# Designing a minibinder for a putative quinol monooxygenase

The target is a putative quinol monooxygenase from Aeromonas, possibly a single domain of it.

Target sequence: MTDYERAIQMKIYCVAQYLPKKGCEERLFNALKSLEEGSCQEPGCIQYVTTKRVASPFAEGGGLPIVMNEIWASIDDFEYHCQTKPIKAFFENECLSQNGSVESWDVSIFEGE

Starting binder sequence: SFFSSSGLSEAERERIRRRIEYYERIAKQYREQLRYLEEKGDPADELEILWLKFMIEQLEKAIEYLSSLL

Predicted starting complex, target first:
């Protein structure tokens, strides 16, 4: 493998943050939780864990209450995941629909080993 | 190193160009699908249309950002 090819095989760490609509916190958490099994079975999935924000004096930064913590073997694996039917359906029904549980979202990705 | 745009190697620039081309191909496919669905006018496609519009916007932003690094 060339040095260039080694560099492009960086893992992708994804922090997908969601602000639920008022009263929709449990609905949103459960919808995200339901994606874990299928997502974890995808070939490039290293981690796919639904979490809730926790308060601490050592965690002063801003963030949204519900976060999907993802690690992918490559950016191609991450992008494939985002286009699968379950993920598209989640985004359509919960984020884009007026009747969805999500008020706003912030998806950030970072590369690393 | 990847910490400065002025320090990009030719290999890094080529990687960026390939990424732009890939996103341009996806955006073209989504624009064609969006035109088809909008012309058809089926209310059942409303969420798919919103998804396509959102995805096209994100692809255009990614292309603009990557292009700015070259």
């Amino acid at each position: 493998m060339t040095d260039y090819e080694r560099a492009i095989q960086m893992k992708i760490y994804c922090v997908a943050q969601y602000l639920p609509k008022k009263g929709c916190e449990e609905r949103l958490f459960n919808a995200l939780k339901s994606l874990e099994e299928g997502s974890c079975q995808e070939p490039g999935c290293i981690q796919y864990v639904t979490t809730k924000r926790v308060a601490s004096p050592f965690a002063e930064g801003g963030g949204l209450p519900i976060v999907m913590n993802e690690i992918w073997a490559s950016i191609d694996d991450f992008e494939y995941h985002c286009q699968t039917k379950p993920i598209k359906a989640f985004f359509e029904n919960e984020c884009l629909s007026q009747n969805g549980s999500v008020e706003s979202w912030d998806v950030s990705i970072f590369e690393g080993e | 190193s990847f910490f400065s745009s002025s320090g990009l190697s030719e290999a890094e620039r080529e990687r960026i160009r390939r990424r732009i081309e890939y996103y341009e191909r996806i955006a073209k496919q989504y624009r064609e699908q969006l035109r088809y669905l909008e012309e058809k006018g089926d209310p059942a496609d409303e969420l798919e249309i919103l998804w396509l519009k959102f995805m096209i916007e994100q692809l255009e932003k990614a292309i603009e950002y990557l292009s700015s690094l070259l």

Every structure and outcome here is a model's prediction, not an experimental finding.

## 1. p.Arg15Lys

What is p.Arg15Lys, in the binder's first helix, likely to do to binding?

Prediction: Likely nothing. Arg15 rests against the target's Tyr4 and Ile8 and hydrogen-bonds to the backbone of Tyr4. Lysine keeps the charge but no lasting contact, so these interactions seem dispensable. The starting design remains the running best.

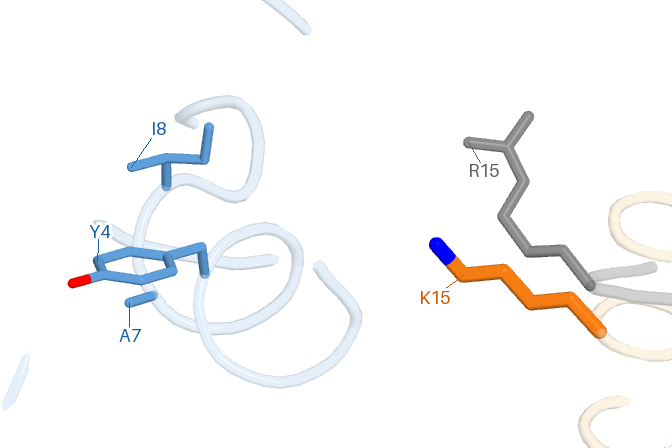
p.Arg15Lys with target Tyr4, Ala7 and Ile8; the old side chain is gray, the new one orange and the target's residues blue. Dashes in these pictures mark polar contacts in a single prediction; some don't hold up in repeat predictions, and the text doesn't count them.

## 2. p.Arg18Gln

What happens to binding when the binder carries p.Arg18Gln?

Prediction: Binding probably stays level. One turn along the helix, Arg18 also leans on the target's Tyr4. The shorter, neutral glutamine lets go at no apparent cost, and the substitution is not kept.

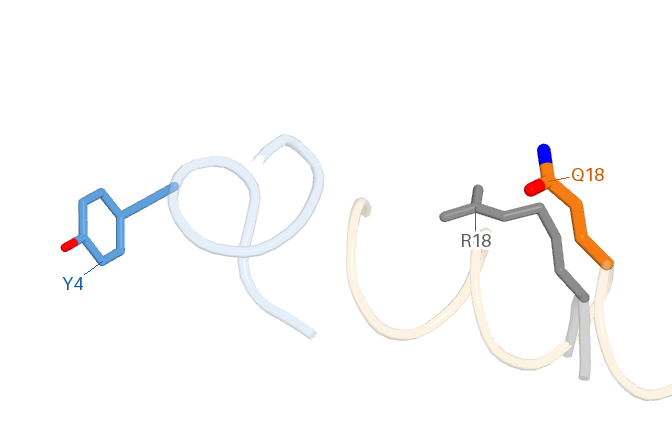
p.Arg18Gln with target Tyr4.

## 3. p.Glu48Asp

Is the p.Glu48Asp variant likely to gain or lose affinity?

Prediction: Likely to gain affinity. In the binder's second helix, Glu48 forms a salt bridge with the target's Lys88 while lying near the like-charged Glu92. Aspartate does both too, so the contacts do not explain the gain, though a shorter side chain may give up less freedom on pairing. This variant becomes the running best.

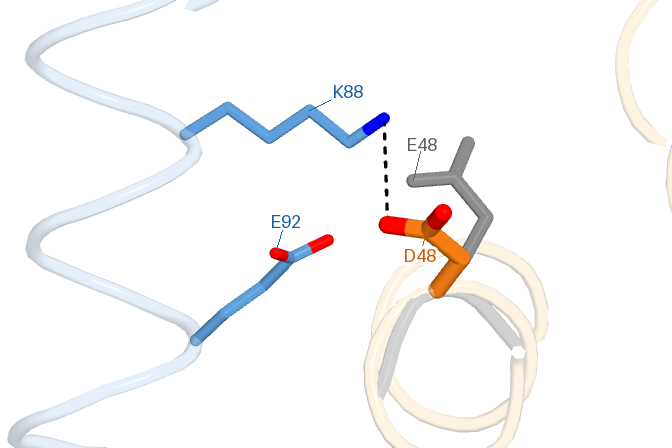
p.Glu48Asp with target Lys88 and Glu92.

## 4. p.Phe2Tyr

What is p.Phe2Tyr likely to do to binding?

Prediction: Likely nothing. In the binder's N-terminal loop, neither ring stays in contact with the target, leaving the added hydroxyl without a partner there. Phe2 stays.

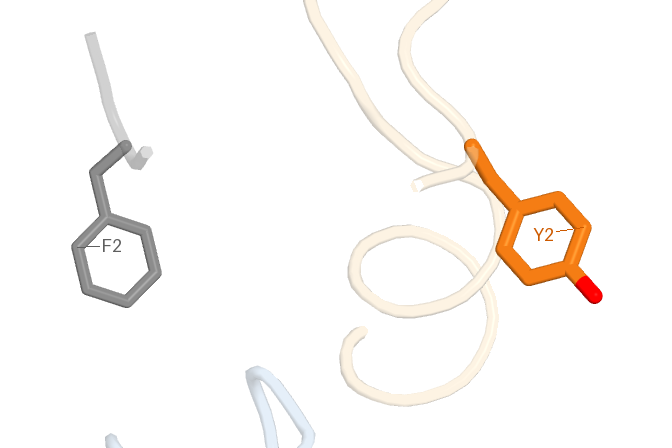
p.Phe2Tyr, with the old binder laid onto the new pose and no target residue near enough to draw.

## 5. p.Ala11Arg + p.Arg18Leu

How does binding respond to p.Ala11Arg + p.Arg18Leu, both in the first helix?

Prediction: It probably stays level. Arg11 grazes the target's Tyr4, which alanine does not steadily reach, while Leu18 gives up arginine's contact with that ring. Neither substitution is carried forward.

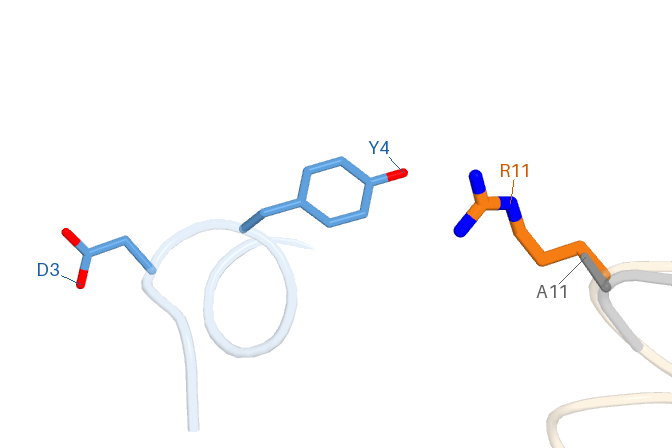
p.Ala11Arg with target Asp3 and Tyr4.

## 6. p.Arg15Ile

Should we expect p.Arg15Ile to raise or lower affinity?

Prediction: Likely neither; affinity probably holds. Isoleucine lies against the target's Tyr4, as arginine does in the running best. A positive charge appears unnecessary here, but removing it offers no advantage, so Arg15 stays.

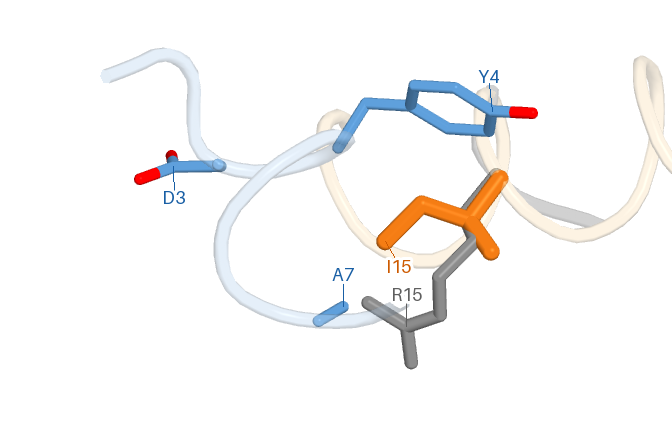
p.Arg15Ile with target Asp3, Tyr4 and Ala7.

## 7. p.Leu47Ile

What is p.Leu47Ile likely to do to binding?

Prediction: Likely diminish it. Leu47, in the second helix, nestles against the target's Glu92 and Ser97. Isoleucine keeps both and adds Leu96, but the binder's Phe54 loses contact with the target's Trp105. Branching closer to the backbone may change how the helix sits. Leu47 is retained.

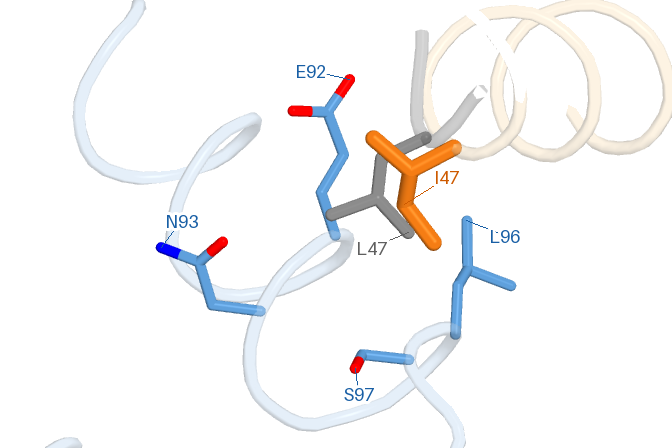
p.Leu47Ile with target Glu92, Asn93, Leu96 and Ser97.

## 8. p.Arg19Val

What happens to binding when the binder carries p.Arg19Val?

Prediction: Binding probably deteriorates. From the first helix, Arg19 forms salt bridges with the target's Asp76 and Glu79. With valine, the binder cannot be placed reliably, so no new contacts can be read. A short, uncharged side chain presumably leaves this acidic patch without a partner. Arg19 stays.

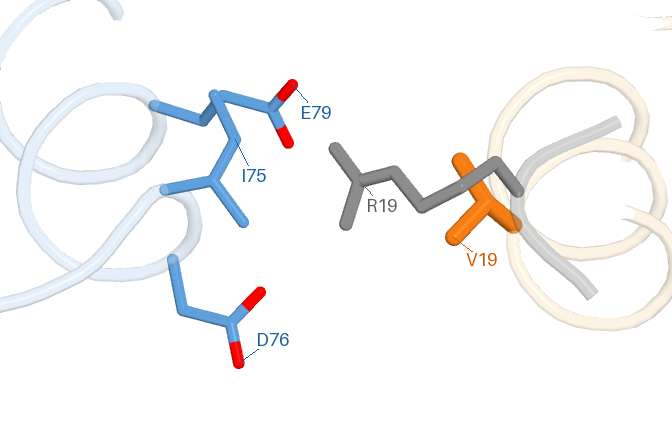
p.Arg19Val with target Ile75, Asp76 and Glu79.

## 9. p.Arg15Gln

Is the p.Arg15Gln variant likely to gain or lose affinity?

Prediction: Likely neither. Glutamine touches the target's Ile8 as well as the Tyr4 that arginine contacts, yet is not adopted. With lysine, isoleucine and glutamine all tolerated, position 15 seems to contribute little.

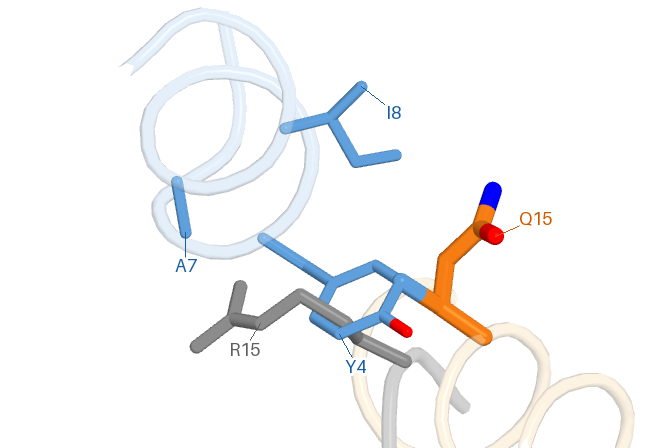
p.Arg15Gln with target Tyr4, Ala7 and Ile8.

## 10. p.Leu47Lys

What is p.Leu47Lys likely to do to binding?

Prediction: Likely diminish it. Leucine sits against the target's Glu92, so lysine might seem to offer a salt bridge, but the modelled complex becomes too uncertain to interpret. Together with the isoleucine variant, this suggests that leucine's particular nonpolar shape matters. The running best is unchanged.

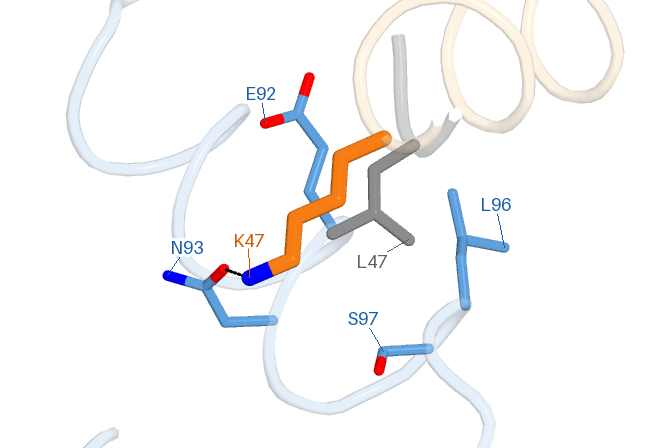
p.Leu47Lys with target Glu92, Asn93, Leu96 and Ser97.

## 11. p.Tyr22Lys

How does binding respond to p.Tyr22Lys?

Prediction: It probably improves greatly. Tyr22, in the first helix, only brushes the target's Glu79 and Gln83. Lysine forms salt bridges with the target's Asp76 and Glu79, while the binder's Arg19 loses its own to those residues. Position 22 may simply be the better place from which to offer a positive charge. This variant becomes the running best.

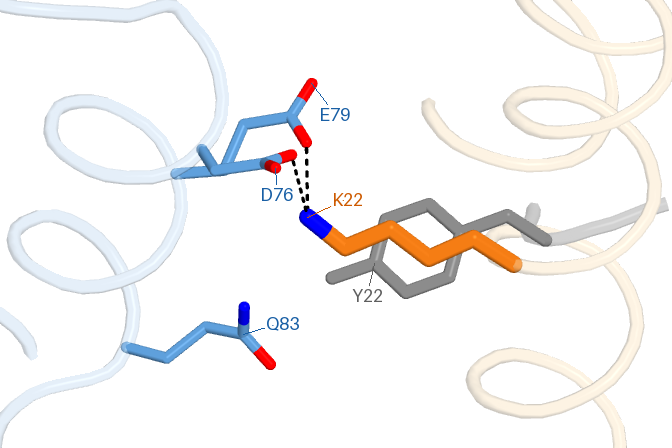
p.Tyr22Lys with target Asp76, Glu79 and Gln83.

## 12. p.Phe54Trp

Should we expect p.Phe54Trp to raise or lower affinity?

Prediction: Likely neither; affinity probably holds. Phe54, in the second helix, meets the target's aromatic Phe91 and Trp105. Tryptophan meets the same pair, and its larger ring appears to fit without adding anything. It is not kept.

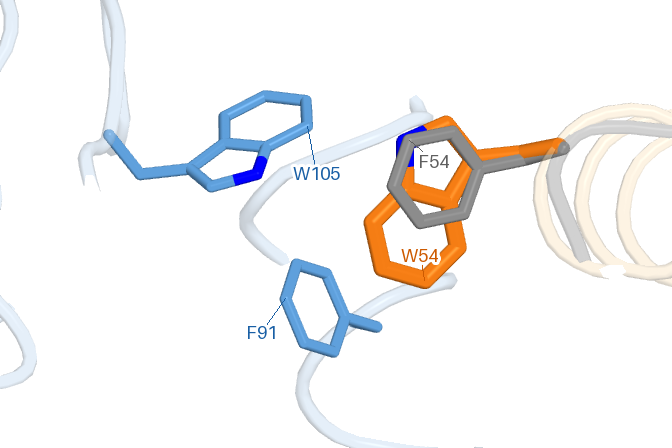
p.Phe54Trp with target Phe91 and Trp105.

## 13. p.Tyr23Asp

What is p.Tyr23Asp likely to do to binding?

Prediction: Likely diminish it sharply. Tyr23, in the first helix, both lies against the target's Glu79 and hydrogen-bonds to it. Aspartate loses these interactions and brings a negative charge close to that glutamate, probably adding repulsion. Tyr23 stays.

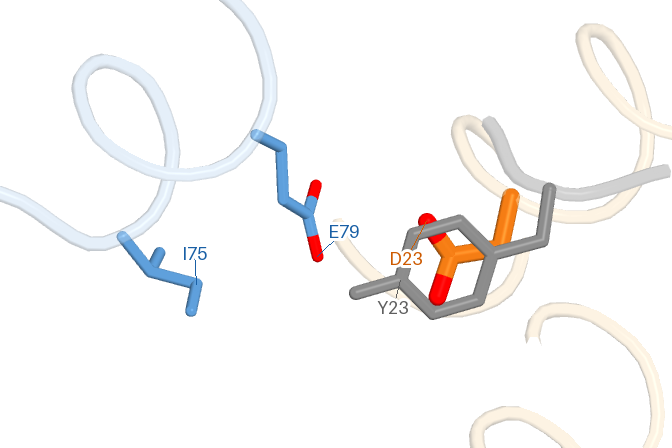
p.Tyr23Asp with target Ile75 and Glu79.

## 14. p.Leu50Phe

What happens to binding when the binder carries p.Leu50Phe?

Prediction: Binding probably deteriorates badly. Leu50, in the second helix, only skims the target's Leu96, whereas phenylalanine presses against it. The fuller contact does not explain the loss; perhaps the rigid ring is too bulky for the space. Leu50 stays.

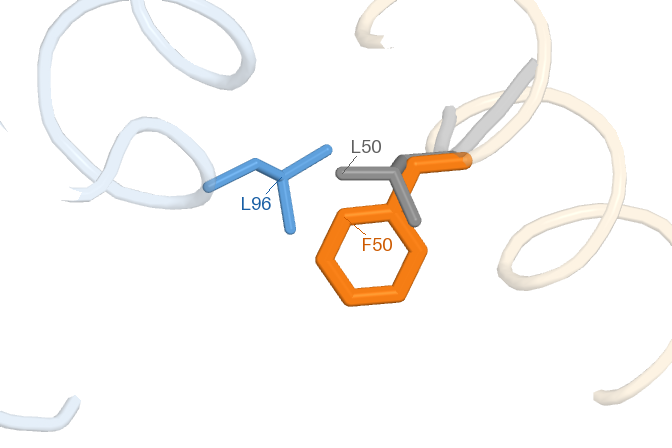
p.Leu50Phe with target Leu96.

## 15. p.Tyr23Arg

Is the p.Tyr23Arg variant likely to gain or lose affinity?

Prediction: Likely to lose a great deal. Arginine replaces tyrosine's hydrogen bond and close fit to the target's Glu79 with salt bridges to Asp76 and Glu79, and the binder's Lys22 loses its bridge to Glu79. The neighboring positive charges may compete. Since either charge fares poorly at position 23, tyrosine itself seems to be what suits it, and it is retained.

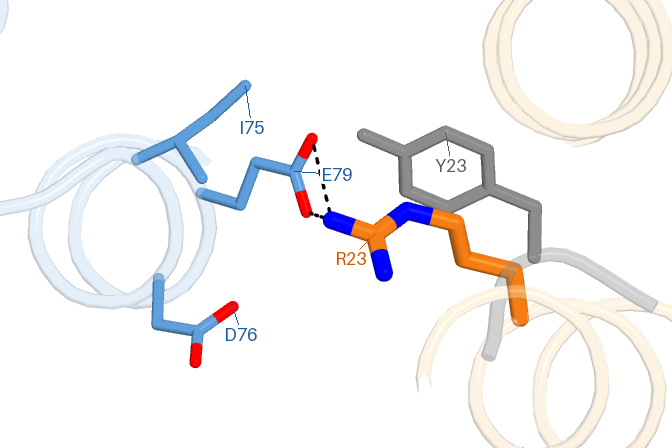
p.Tyr23Arg with target Ile75, Asp76 and Glu79.

## 16. p.Tyr23Phe + p.Leu47Ala

What is p.Tyr23Phe + p.Leu47Ala likely to do to binding?

Prediction: Likely diminish it sharply. Phe23 still rests on the target's Glu79 but lacks the hydroxyl for a hydrogen bond. Ala47 keeps the target's Glu92 and loses Ser97. Elsewhere, the binder's Arg19 regains a bridge to Glu79 and its Phe54 reaches the target's Leu96, evidently without compensating. Either substitution or both could be responsible, and neither is kept.

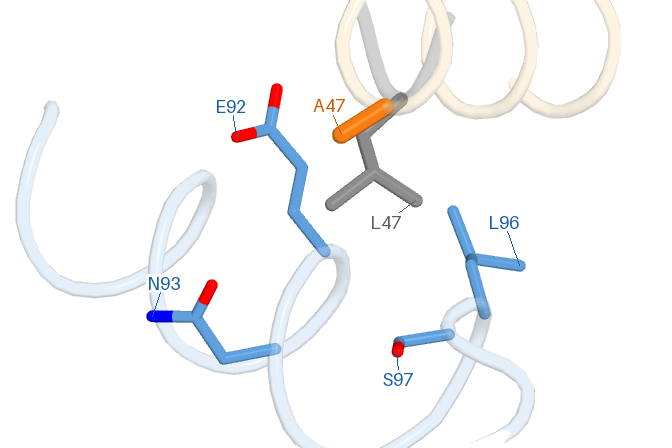
p.Leu47Ala with target Glu92, Asn93, Leu96 and Ser97.

## 17. p.Ile26Trp + p.Phe54Leu

How does binding respond to p.Ile26Trp + p.Phe54Leu?

Prediction: It probably improves. In the first helix, Ile26 just reaches the target's Gln83, while tryptophan's broad ring covers both Glu79 and Gln83. Leu54 gives up phenylalanine's close fit to the target's Phe91 and Trp105, only brushing Leu96 and Trp105. The binder's Met55 also settles against Gln83. The added contact around Gln83 is a plausible cause, but neither substitution is tested alone. Both enter the running best.

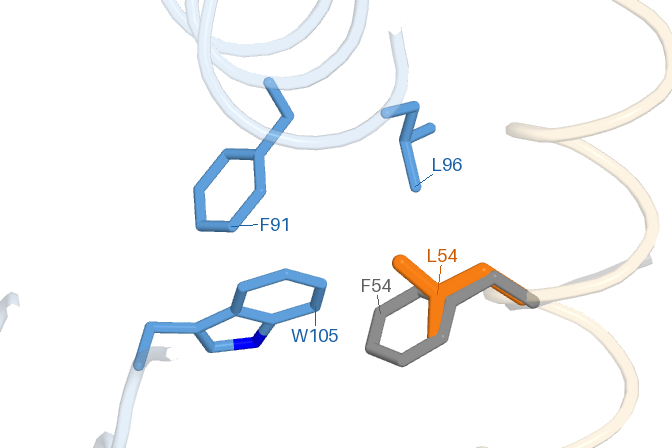
p.Phe54Leu with target Phe91, Leu96 and Trp105.

## 18. p.Arg31Lys + p.Glu32Ala

Should we expect p.Arg31Lys + p.Glu32Ala to raise or lower affinity?

Prediction: Likely neither; affinity probably holds. These first-helix positions make no sustained contact with the target before or after, which probably explains why even removing a charge has little effect. Neither substitution is kept.

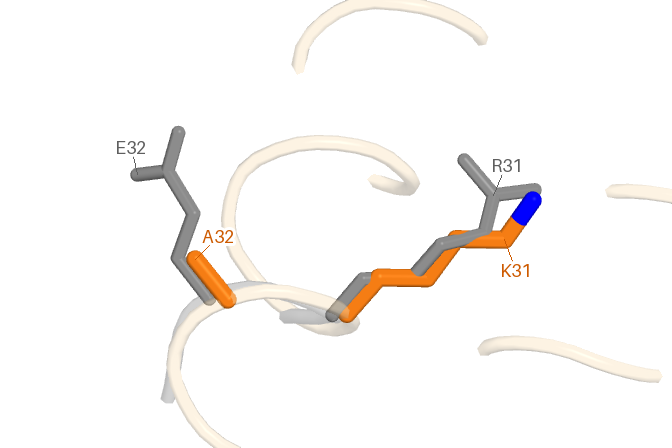
p.Arg31Lys + p.Glu32Ala, with no target residue near enough to draw.

## 19. p.Trp26Val + p.Asp48His

What is p.Trp26Val + p.Asp48His likely to do to binding?

Prediction: Likely diminish it sharply. The small Val26 loses the target's Glu79 and scarcely reaches Gln83, and the binder's Met55 loses Gln83 too. His48 lies against the target's Glu92, removing the like-charge pairing but also the salt bridge to Lys88. Both helices give something up, and their shares of the loss cannot be separated. The running best stands.

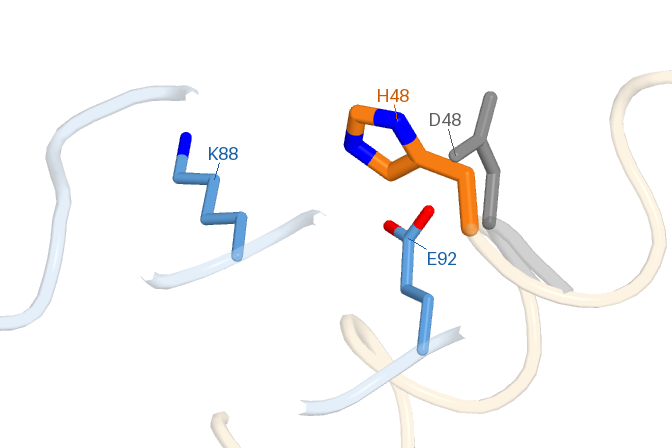
p.Asp48His with target Lys88 and Glu92.

## What does this target want from a binder?

The best design overall carries p.Tyr22Lys + p.Ile26Trp + p.Glu48Asp + p.Phe54Leu. It is predicted to bind far better than the starting design, with a confidently modelled interface.

Final binder sequence: SFFSSSGLSEAERERIRRRIEKYERWAKQYREQLRYLEEKGDPADELDILWLKLMIEQLEKAIEYLSSLL

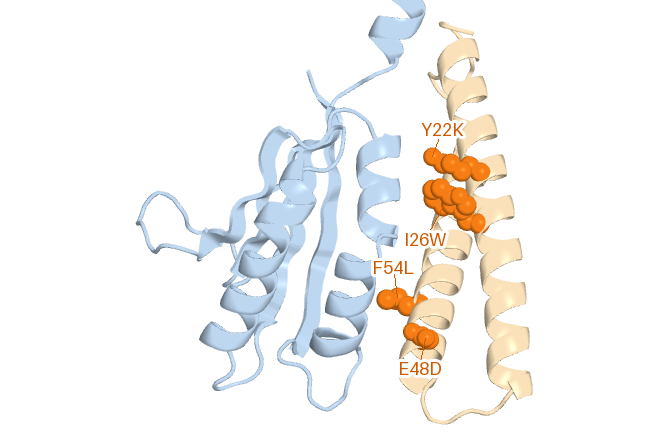
The whole final complex, with the target pale blue, the binder pale orange and side chains that differ from the start as orange spheres.

On the binder's first helix, the predictions favor lysine at 22 facing the target's Asp76 and Glu79, and tyrosine at 23 offering Glu79 both a ring and a hydrogen bond. They also favor a broad tryptophan at 26 across Glu79 and Gln83, although that evidence comes from paired substitutions. The binder's Tyr30 and Met55 also contact Gln83 but are never varied.

On the second helix, they favor leucine at 47 against the target's Glu92 and Ser97, aspartate at 48 paired with Lys88, and leucine at 50 beside Leu96. The binder's Trp51, also untested, lies against Lys88, Glu92 and Leu96. Position 54 appears to accept several hydrophobic side chains, and positions 15 and 18, near the target's Tyr4, seem permissive.

The predictions argue against either charge at 23, isoleucine or lysine at 47, phenylalanine at 50, and removing Arg19's charge while it is the partner of the acidic patch. Above all, they favor a well-placed charge and a well-fitting shape over simply adding contacts.